The target is a cupin domain-containing protein from Mesorhizobium.

Target sequence: MAEDVKNLTVESGTTLSYRNHPLCDVNDHVVRMSVMTEAFYWHLHPDSDEVFMGIEGRLAIDLEHTTVELGPNDLYCVKKGMAHRTRPLTERSVNLTLERAIMETIRIESPTPG

Starting binder sequence: QDLEQYYAPDMTPEDRAEFEQVLQEARRNPGRAAEIAERFVRRLEANIAERTRGRSPRERRRALSYASLYARDTIRAIIYYAKRGRVPEGQ

Here is the predicted structure of the unmutated complex.
């Protein structure tokens, strides 16, 4: 079935401090959009990698031992099982993700250094 | 738990209330969660299709595309809720 063309600027319109919604299915995977004005909690996905692509603003992805920053047109893949959290580095940030459509999310406390 | 991310653009307040009740039904009947979820989304998609008959063809295709996309996300959420007592959260 033919999909409609989606405009990412239009899709990013929200008054919520965090919104995550699907944009399209790709077989057993999904492209989603996140719009954030506050940090998300530490977590991991034991059963799926998660590709992040920056669209608007700047996003930090905190990992156990480092932080990756994504601006527009930047792409980074968080491998399954890796503890991470995301936070905007600008007043708000917009990113896409690609992950399995059925993906476990396990909330964790901040990882212990070492 | 905040369910806002699961509300497709053309869901009414009544649709949203039904979704919440369906989550509870699936939780009480986890062995039938997939059936419960599919029945709800079929009804929801049919209702949105009827409510959008007056739109232009392009606008209607867009509305139906979103209804279908969110329906799949909703099915996954209901099945997950039946097992875990919470919906999946993104990112």
């Amino acid at each position: 079935m033919a999909e409609d063309v989606k405009n990412l600027t239009v899709e990013s319109g929200t008054t919520l401090s965090y919104r995550n919604h699907p944009l399209c299915d790709v077989n057993d995977h999904v492209v989603r959009m996140s719009v954030m004005t506050e940090a998300f909690y530490w977590h991991l996905h034991p059963d799926s990698d998660e590709v992040f692509m920056g669209i608007e603003g700047r996003l930090a992805i905190d990992l156990e031992h480092t932080t990756v920053e994504l601006g527009p047109n930047d792409l980074y893949c968080v491998k399954k099982g890796m503890a991470h959290r995301t936070r905007p580095l600008t007043e708000r940030s917009v990113n896409l993700t690609l992950e399995r459509a059925i993906m476990e999310t396990i909330r964790i406390e901040s990882p212990t250094p070492g | 738990q905040d369910l806002e991310q699961y509300y497709a653009p053309d869901m009414t307040p009544e649709d949203r209330a039904e979704f919440e009740q369906v989550l509870q039904e699936a939780r009480r009947n986890p062995g039938r969660a997939a059936e419960i979820a599919e029945r709800f989304v079929r009804r929801l998609e049919a209702n949105i299709a009827e409510r959008t008959r007056g739109r232009s063809p392009r606008e209607r295709r867009r509305a139906l595309s979103y209804a279908s996309l969110y329906a799949r996300d909703t099915i996954r959420a209901i099945i997950y809720y039946a097992k875990r007592g919470r919906v999946p959260e993104g990112q």

All structures and binding effects described here are computed predictions rather than measurements.

Q: What does Arg72Lys, in helix 3 of the starting binder, do?

A: Computed binding is about unchanged, so the starting design remains the running best. Lysine keeps arginine's salt bridge to the target's Asp25, suggesting that either positive side chain serves here.

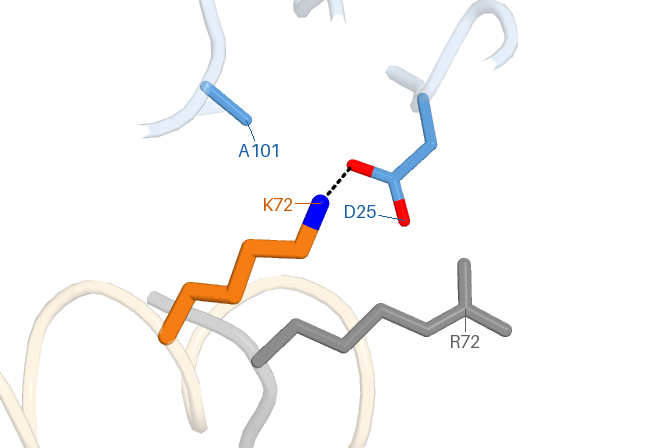
Arg72Lys, with the old side chain in gray, the new one in orange, and the target's Asp25 and Ala101 in blue. These views use one predicted model apiece and draw its polar contacts as dashes; the text follows the consensus of the predictions, so the two can differ.

Q: How does the binder fare with Arg62Asn and Tyr70Ile in helix 3, plus Gln91Leu at its tail end?

A: It ranks worse. Asn62 loses the salt bridge to the target's Asp4, and Ile70 stays against target Pro22 but cannot hydrogen-bond to target Arg19. Leu91 trades glutamine's polar network for contacts with the target's Tyr18, Asn20 and Arg32. The pose also shifts, and no single substitution can be blamed.

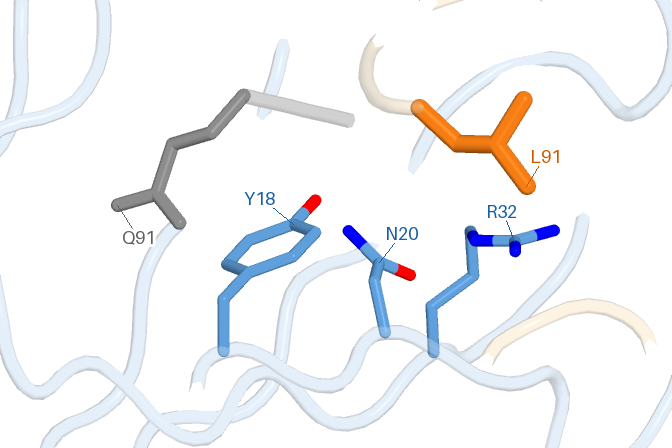
Gln91Leu near target Tyr18, Asn20 and Arg32, with the old binder laid onto the new pose.

Q: What happens when Arg76Ile in helix 3 accompanies Gln91Met?

A: The predicted loss is large. Arg76 had rested against the target's Ala101 and Ile102, while Gln91 hydrogen-bonded to its Ser34, Thr86 and Asn95. Hydrophobic replacements may suit these sites poorly, but the variant cannot be placed reliably, so its contacts are unknown.

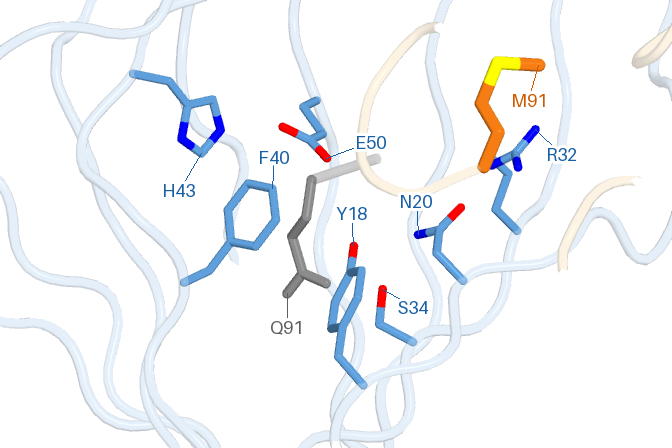
Gln91Met laid onto the earlier design's pose, near target residues including Arg32, Ser34 and His43.

Q: How does Asp73Phe, in helix 3, compare with the running best?

A: It ranks about the same and is not kept. Phenylalanine retains contact with the target's Pro22 but gives up the salt bridge to its Arg32. New contacts may compensate, including a hydrogen bond from the binder's Gln5 to that arginine.

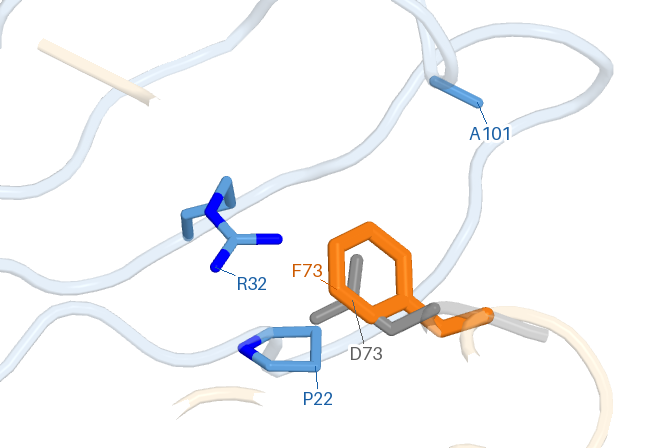
Asp73Phe beside the target's Pro22, Arg32 and Ala101.

Q: What follows from Leu69Glu and Arg84Asn, both in helix 3?

A: The pair is predicted to weaken binding, and the resulting pose is uncertain. Leu69 had nestled against the target's Pro22, Leu23 and Cys24, and Arg84 had formed a salt bridge with its Glu104. A charge on that largely nonpolar patch is plausibly costly, though this trial does not separate the substitutions.

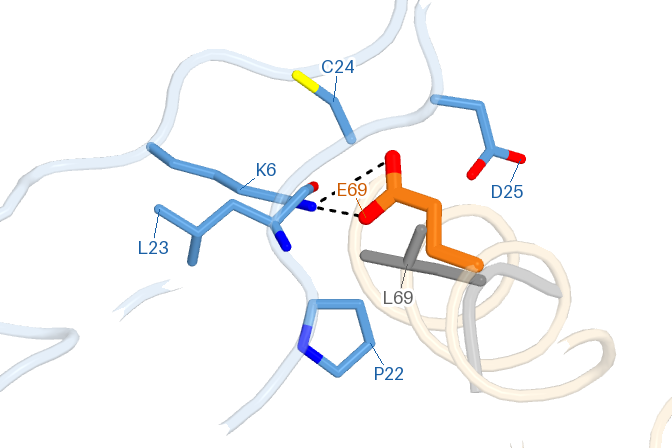
Leu69Glu with the target's Lys6, Pro22, Leu23, Cys24 and Asp25.

Q: What does Arg84His do on its own?

A: It brings a predicted gain and becomes the running best. The salt bridge to target Glu104 disappears, and histidine makes no lasting target contact in this model, so local contacts do not explain the result. The benefit may be indirect: binder Tyr70 now meets target His21, and binder Glu89 pairs with target Arg107.

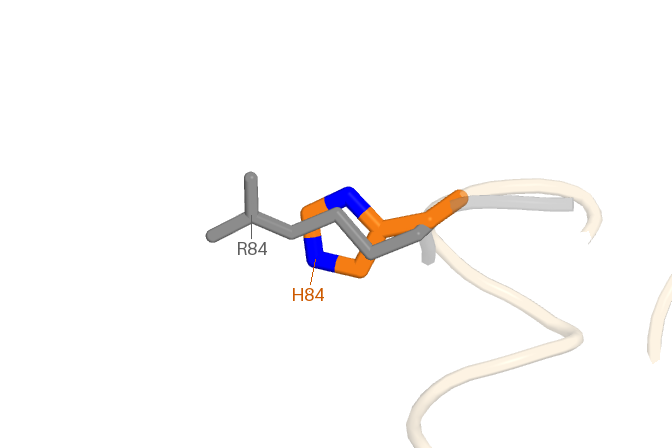
Arg84His, with the old binder laid onto the new pose and no target residue near enough to draw.

Q: With His84 in place, what comes of Gln5Asn in the binder's opening loop and Gln24Glu in helix 1?

A: Computed binding goes up, and both are carried forward. Gln5 only grazed the target's Tyr18 and Asn20, whereas the shorter asparagine hydrogen-bonds to their backbone. Binder position 24 has no stable target contact before or after, making Asn5 the likelier contributor, though it is not tested alone.

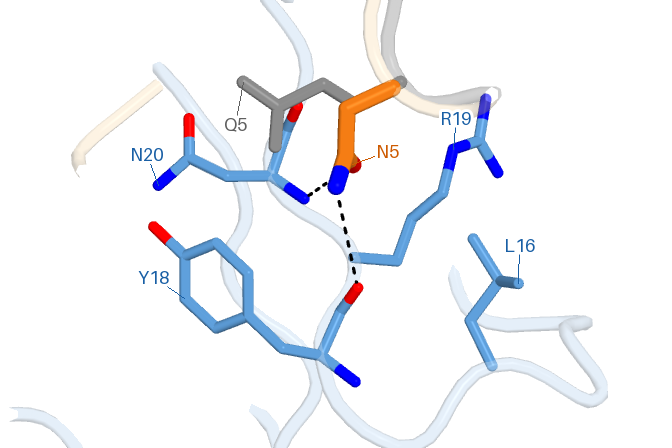
Gln5Asn alongside the target's Leu16, Tyr18, Arg19 and Asn20.

Q: How do the loop substitutions Asn5His, Glu89Asp and Gln91Gly fare together?

A: They are predicted to destabilize the complex. His5 lies against the target's Arg19 and Asn20 without asparagine's hydrogen bonds to the backbone. Asp89 still touches target Tyr41 but loses the salt bridge to target Arg107, and Gly91 loses a backbone hydrogen bond to target Tyr18. Any of these losses could contribute.

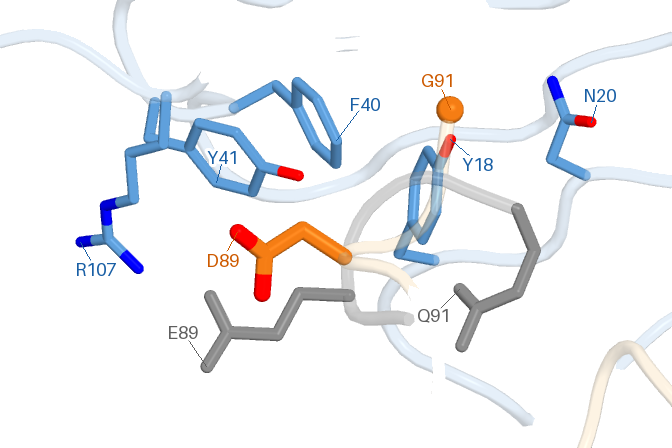
Gln91Gly and Glu89Asp near target residues including Tyr18, Tyr41 and Arg107.

Q: What is the effect of Leu69Ala?

A: Computed binding goes down sharply. Leucine covered the target's Pro22, Leu23 and Cys24, while alanine reaches only Pro22. Hydrogen bonds elsewhere also vanish, including one from binder Ser65 to target Glu3. Because this substitution comes alone, it suggests that hydrophobic bulk at position 69 anchors the helix.

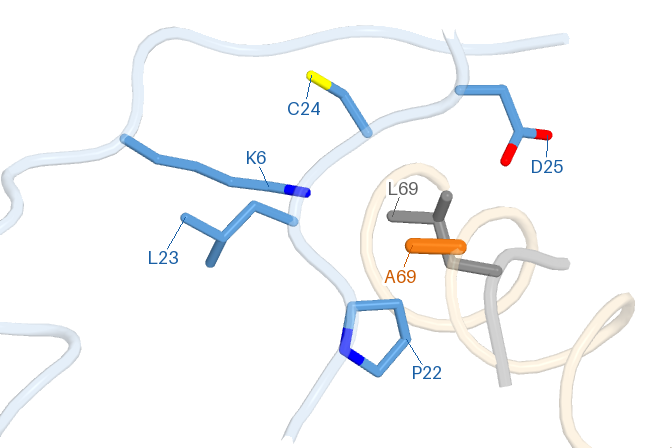
Leu69Ala facing the target's Lys6, Pro22, Leu23, Cys24 and Asp25.

Q: What about Arg58Tyr with Arg61Lys, early in helix 3?

A: The result is a predicted loss. Arg58 formed a salt bridge with the target's Asp4, which the neutral tyrosine merely brushes. Position 61 has only marginal contact either way, and binder Arg62 loses its bridge to target Glu11. Reduced charge pairing is a reasonable explanation.

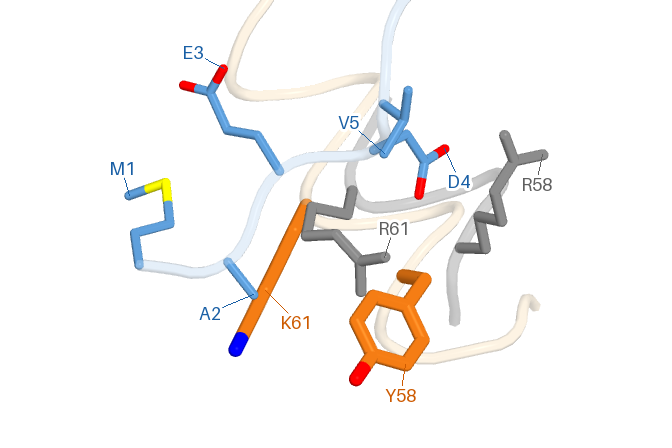
Arg61Lys and Arg58Tyr beside the target's Met1 through Val5.

Q: What do Arg76Asn in helix 3 and Arg86Trp in the tail loop do?

A: They are predicted to strengthen binding and join the running best. Arg86 had no persistent target contact, but tryptophan lays its broad ring against the target's Arg107. Position 76 touches the target only lightly before and after, while binder Tyr80 gains a hydrogen bond to the backbone of target Thr105. These additions may outweigh lost salt bridges, including that between binder Glu89 and target Arg107.

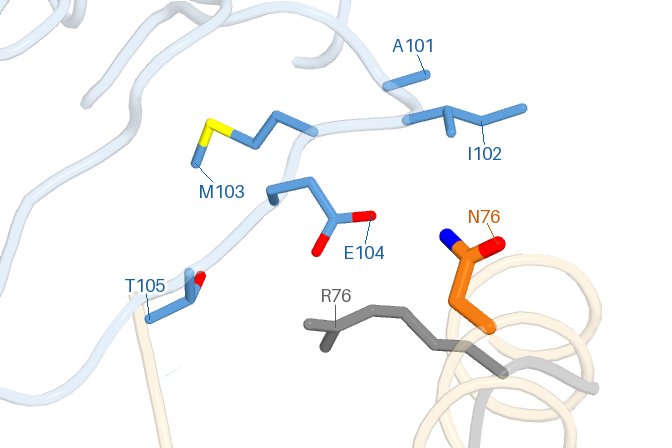
Arg76Asn next to the target's Ala101 through Thr105.

Q: How does the design respond to Glu4Asn in the opening loop, with Arg62Ile and Asp73Asn in helix 3?

A: It ranks worse. Asn4 largely lets go of the target's Leu16, and Ile62 cannot keep the salt bridge to its Glu11. Asn73 holds target Arg32 by a hydrogen bond in place of a salt bridge. Since Asp73Phe lost that bridge with little net effect, the other substitutions may matter more.

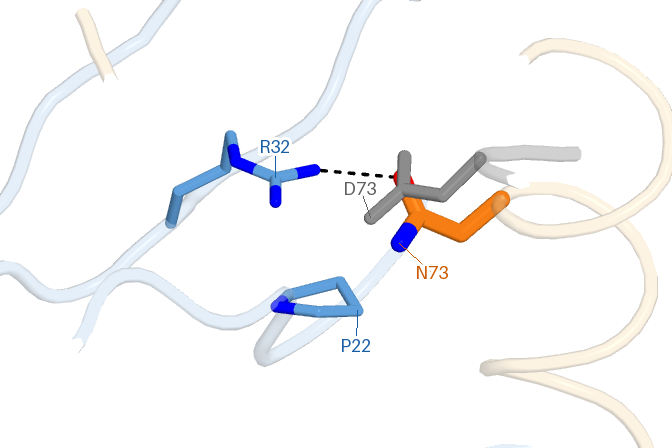
Asp73Asn with the target's Pro22 and Arg32.

Q: What results from Arg72Leu together with Glu89Ala and Gln91Tyr in the tail?

A: The design ranks far worse. Leu72 still contacts the target's Ala101 but has no charge to pair with its Asp25. The tail also loses backbone hydrogen bonds to target Tyr41, Tyr18 and His45. Both the missing salt bridge and a loosened tail could be responsible.

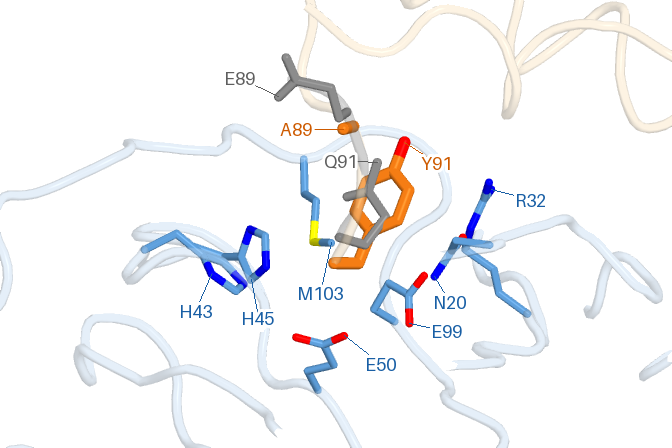
Gln91Tyr and Glu89Ala near target residues including Arg32, His43 and Met103.

Q: What happens when Arg72Lys returns, now with Tyr7Phe in the opening loop and Tyr80Gln in helix 3?

A: The combination is predicted to stabilize the complex and becomes the running best. Lys72 keeps the salt bridge to target Asp25 and now presses against it. Gln80 preserves the hydrogen bond to target Thr105's backbone and adds close contact, while position 7 stays out of steady contact. Binder Ile75 also meets target Ile102. Helix 3 may sit more snugly, but Arg72Lys alone was neutral earlier, and credit cannot be assigned.

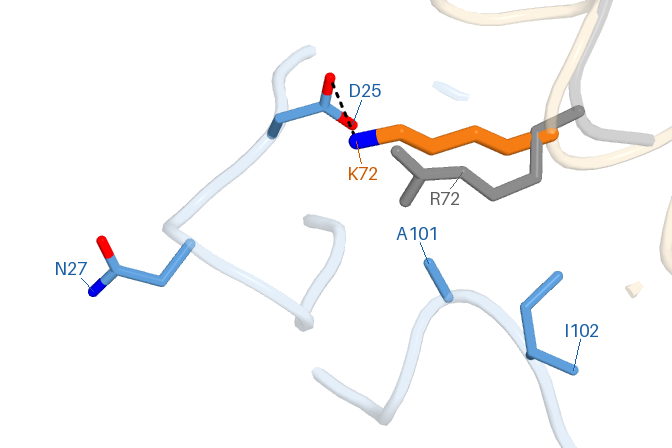
Arg72Lys among the target's Asp25, Asn27, Ala101 and Ile102.

Q: What does Arg16Lys, in the binder's helix 1, do?

A: Predicted binding holds about level, and the substitution is not kept. Neither side chain engages the target consistently, and the charge is conserved, which fits the lack of effect.

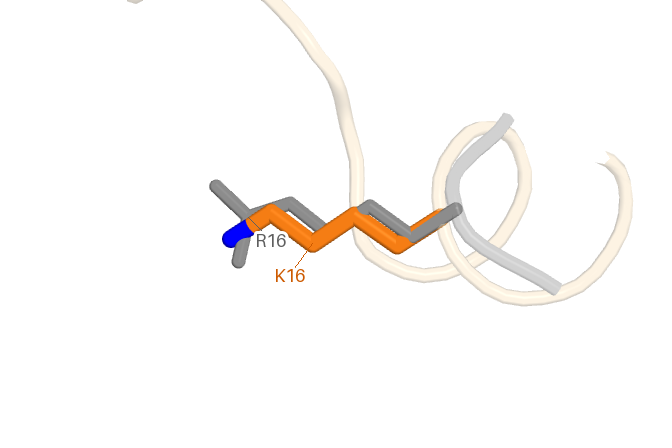
Arg16Lys, with no target residue close enough to show.

Q: How do Asn47Arg in helix 2 and Asp73Ser and Ile79Leu in helix 3 fare?

A: They rank about even with the running best, which stays as it is. Ser73 replaces the salt bridge to target Arg32 with a hydrogen bond and loses contact with target Pro22. Position 47 remains off the interface, and Leu79 only skims target Ile102. Position 73 again appears tolerant.

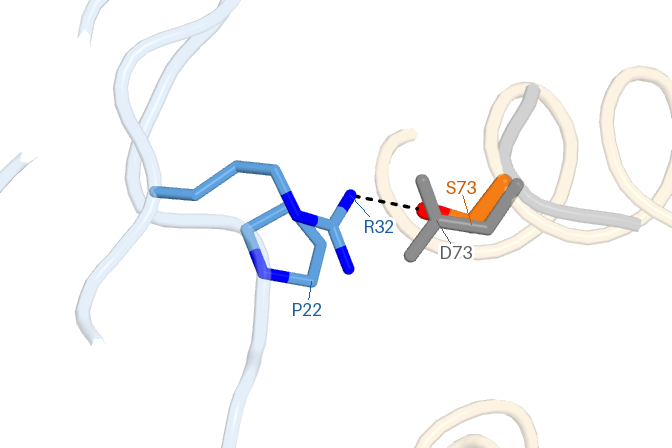
Asp73Ser beside the target's Pro22 and Arg32.

The best design overall carries Gln5Asn, Tyr7Phe, Gln24Glu, Arg72Lys, Arg76Asn, Tyr80Gln, Arg84His and Arg86Trp. It ranks far better than the start, and its interface is predicted with confidence.

Final binder sequence: QDLENYFAPDMTPEDRAEFEQVLEEARRNPGRAAEIAERFVRRLEANIAERTRGRSPRERRRALSYASLYAKDTINAIIQYAKHGWVPEGQ

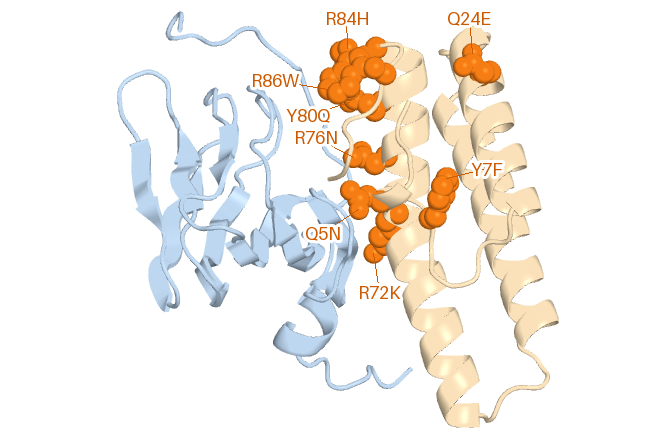
The final complex, with the target pale blue, the binder pale orange, and side chains that differ from the start as orange spheres.

Against this target, the predictions favor an interface built on helix 3. The clearest preference is a bulky hydrophobic residue, here leucine, at binder position 69, covering the target's Pro22 to Cys24. Around it they favor positive side chains facing acidic ones: lysine or arginine at 72 for target Asp25, and arginines at 58 and 62 near target Asp4. Binder Asp73 pairs with target Arg32 but appears replaceable.

Further along, the favored design meets the target's Ile102 to Arg107 with polar Asn76, Gln80 and His84 and aromatic Trp86. In the final model, His84 hydrogen-bonds to target Glu104. The binder's Asn5 offers a short amide to the backbone of target Tyr18 and Asn20, and its Glu89 and Gln91 hold the tail against the target. Most of these preferences are inferred from combined substitutions.

The predictions argue most directly against shrinking Leu69. With less certainty, they disfavor putting a charge there, removing the positive charge at 58, 62 or 72, and replacing Gln91 with glycine or a hydrophobic or aromatic residue.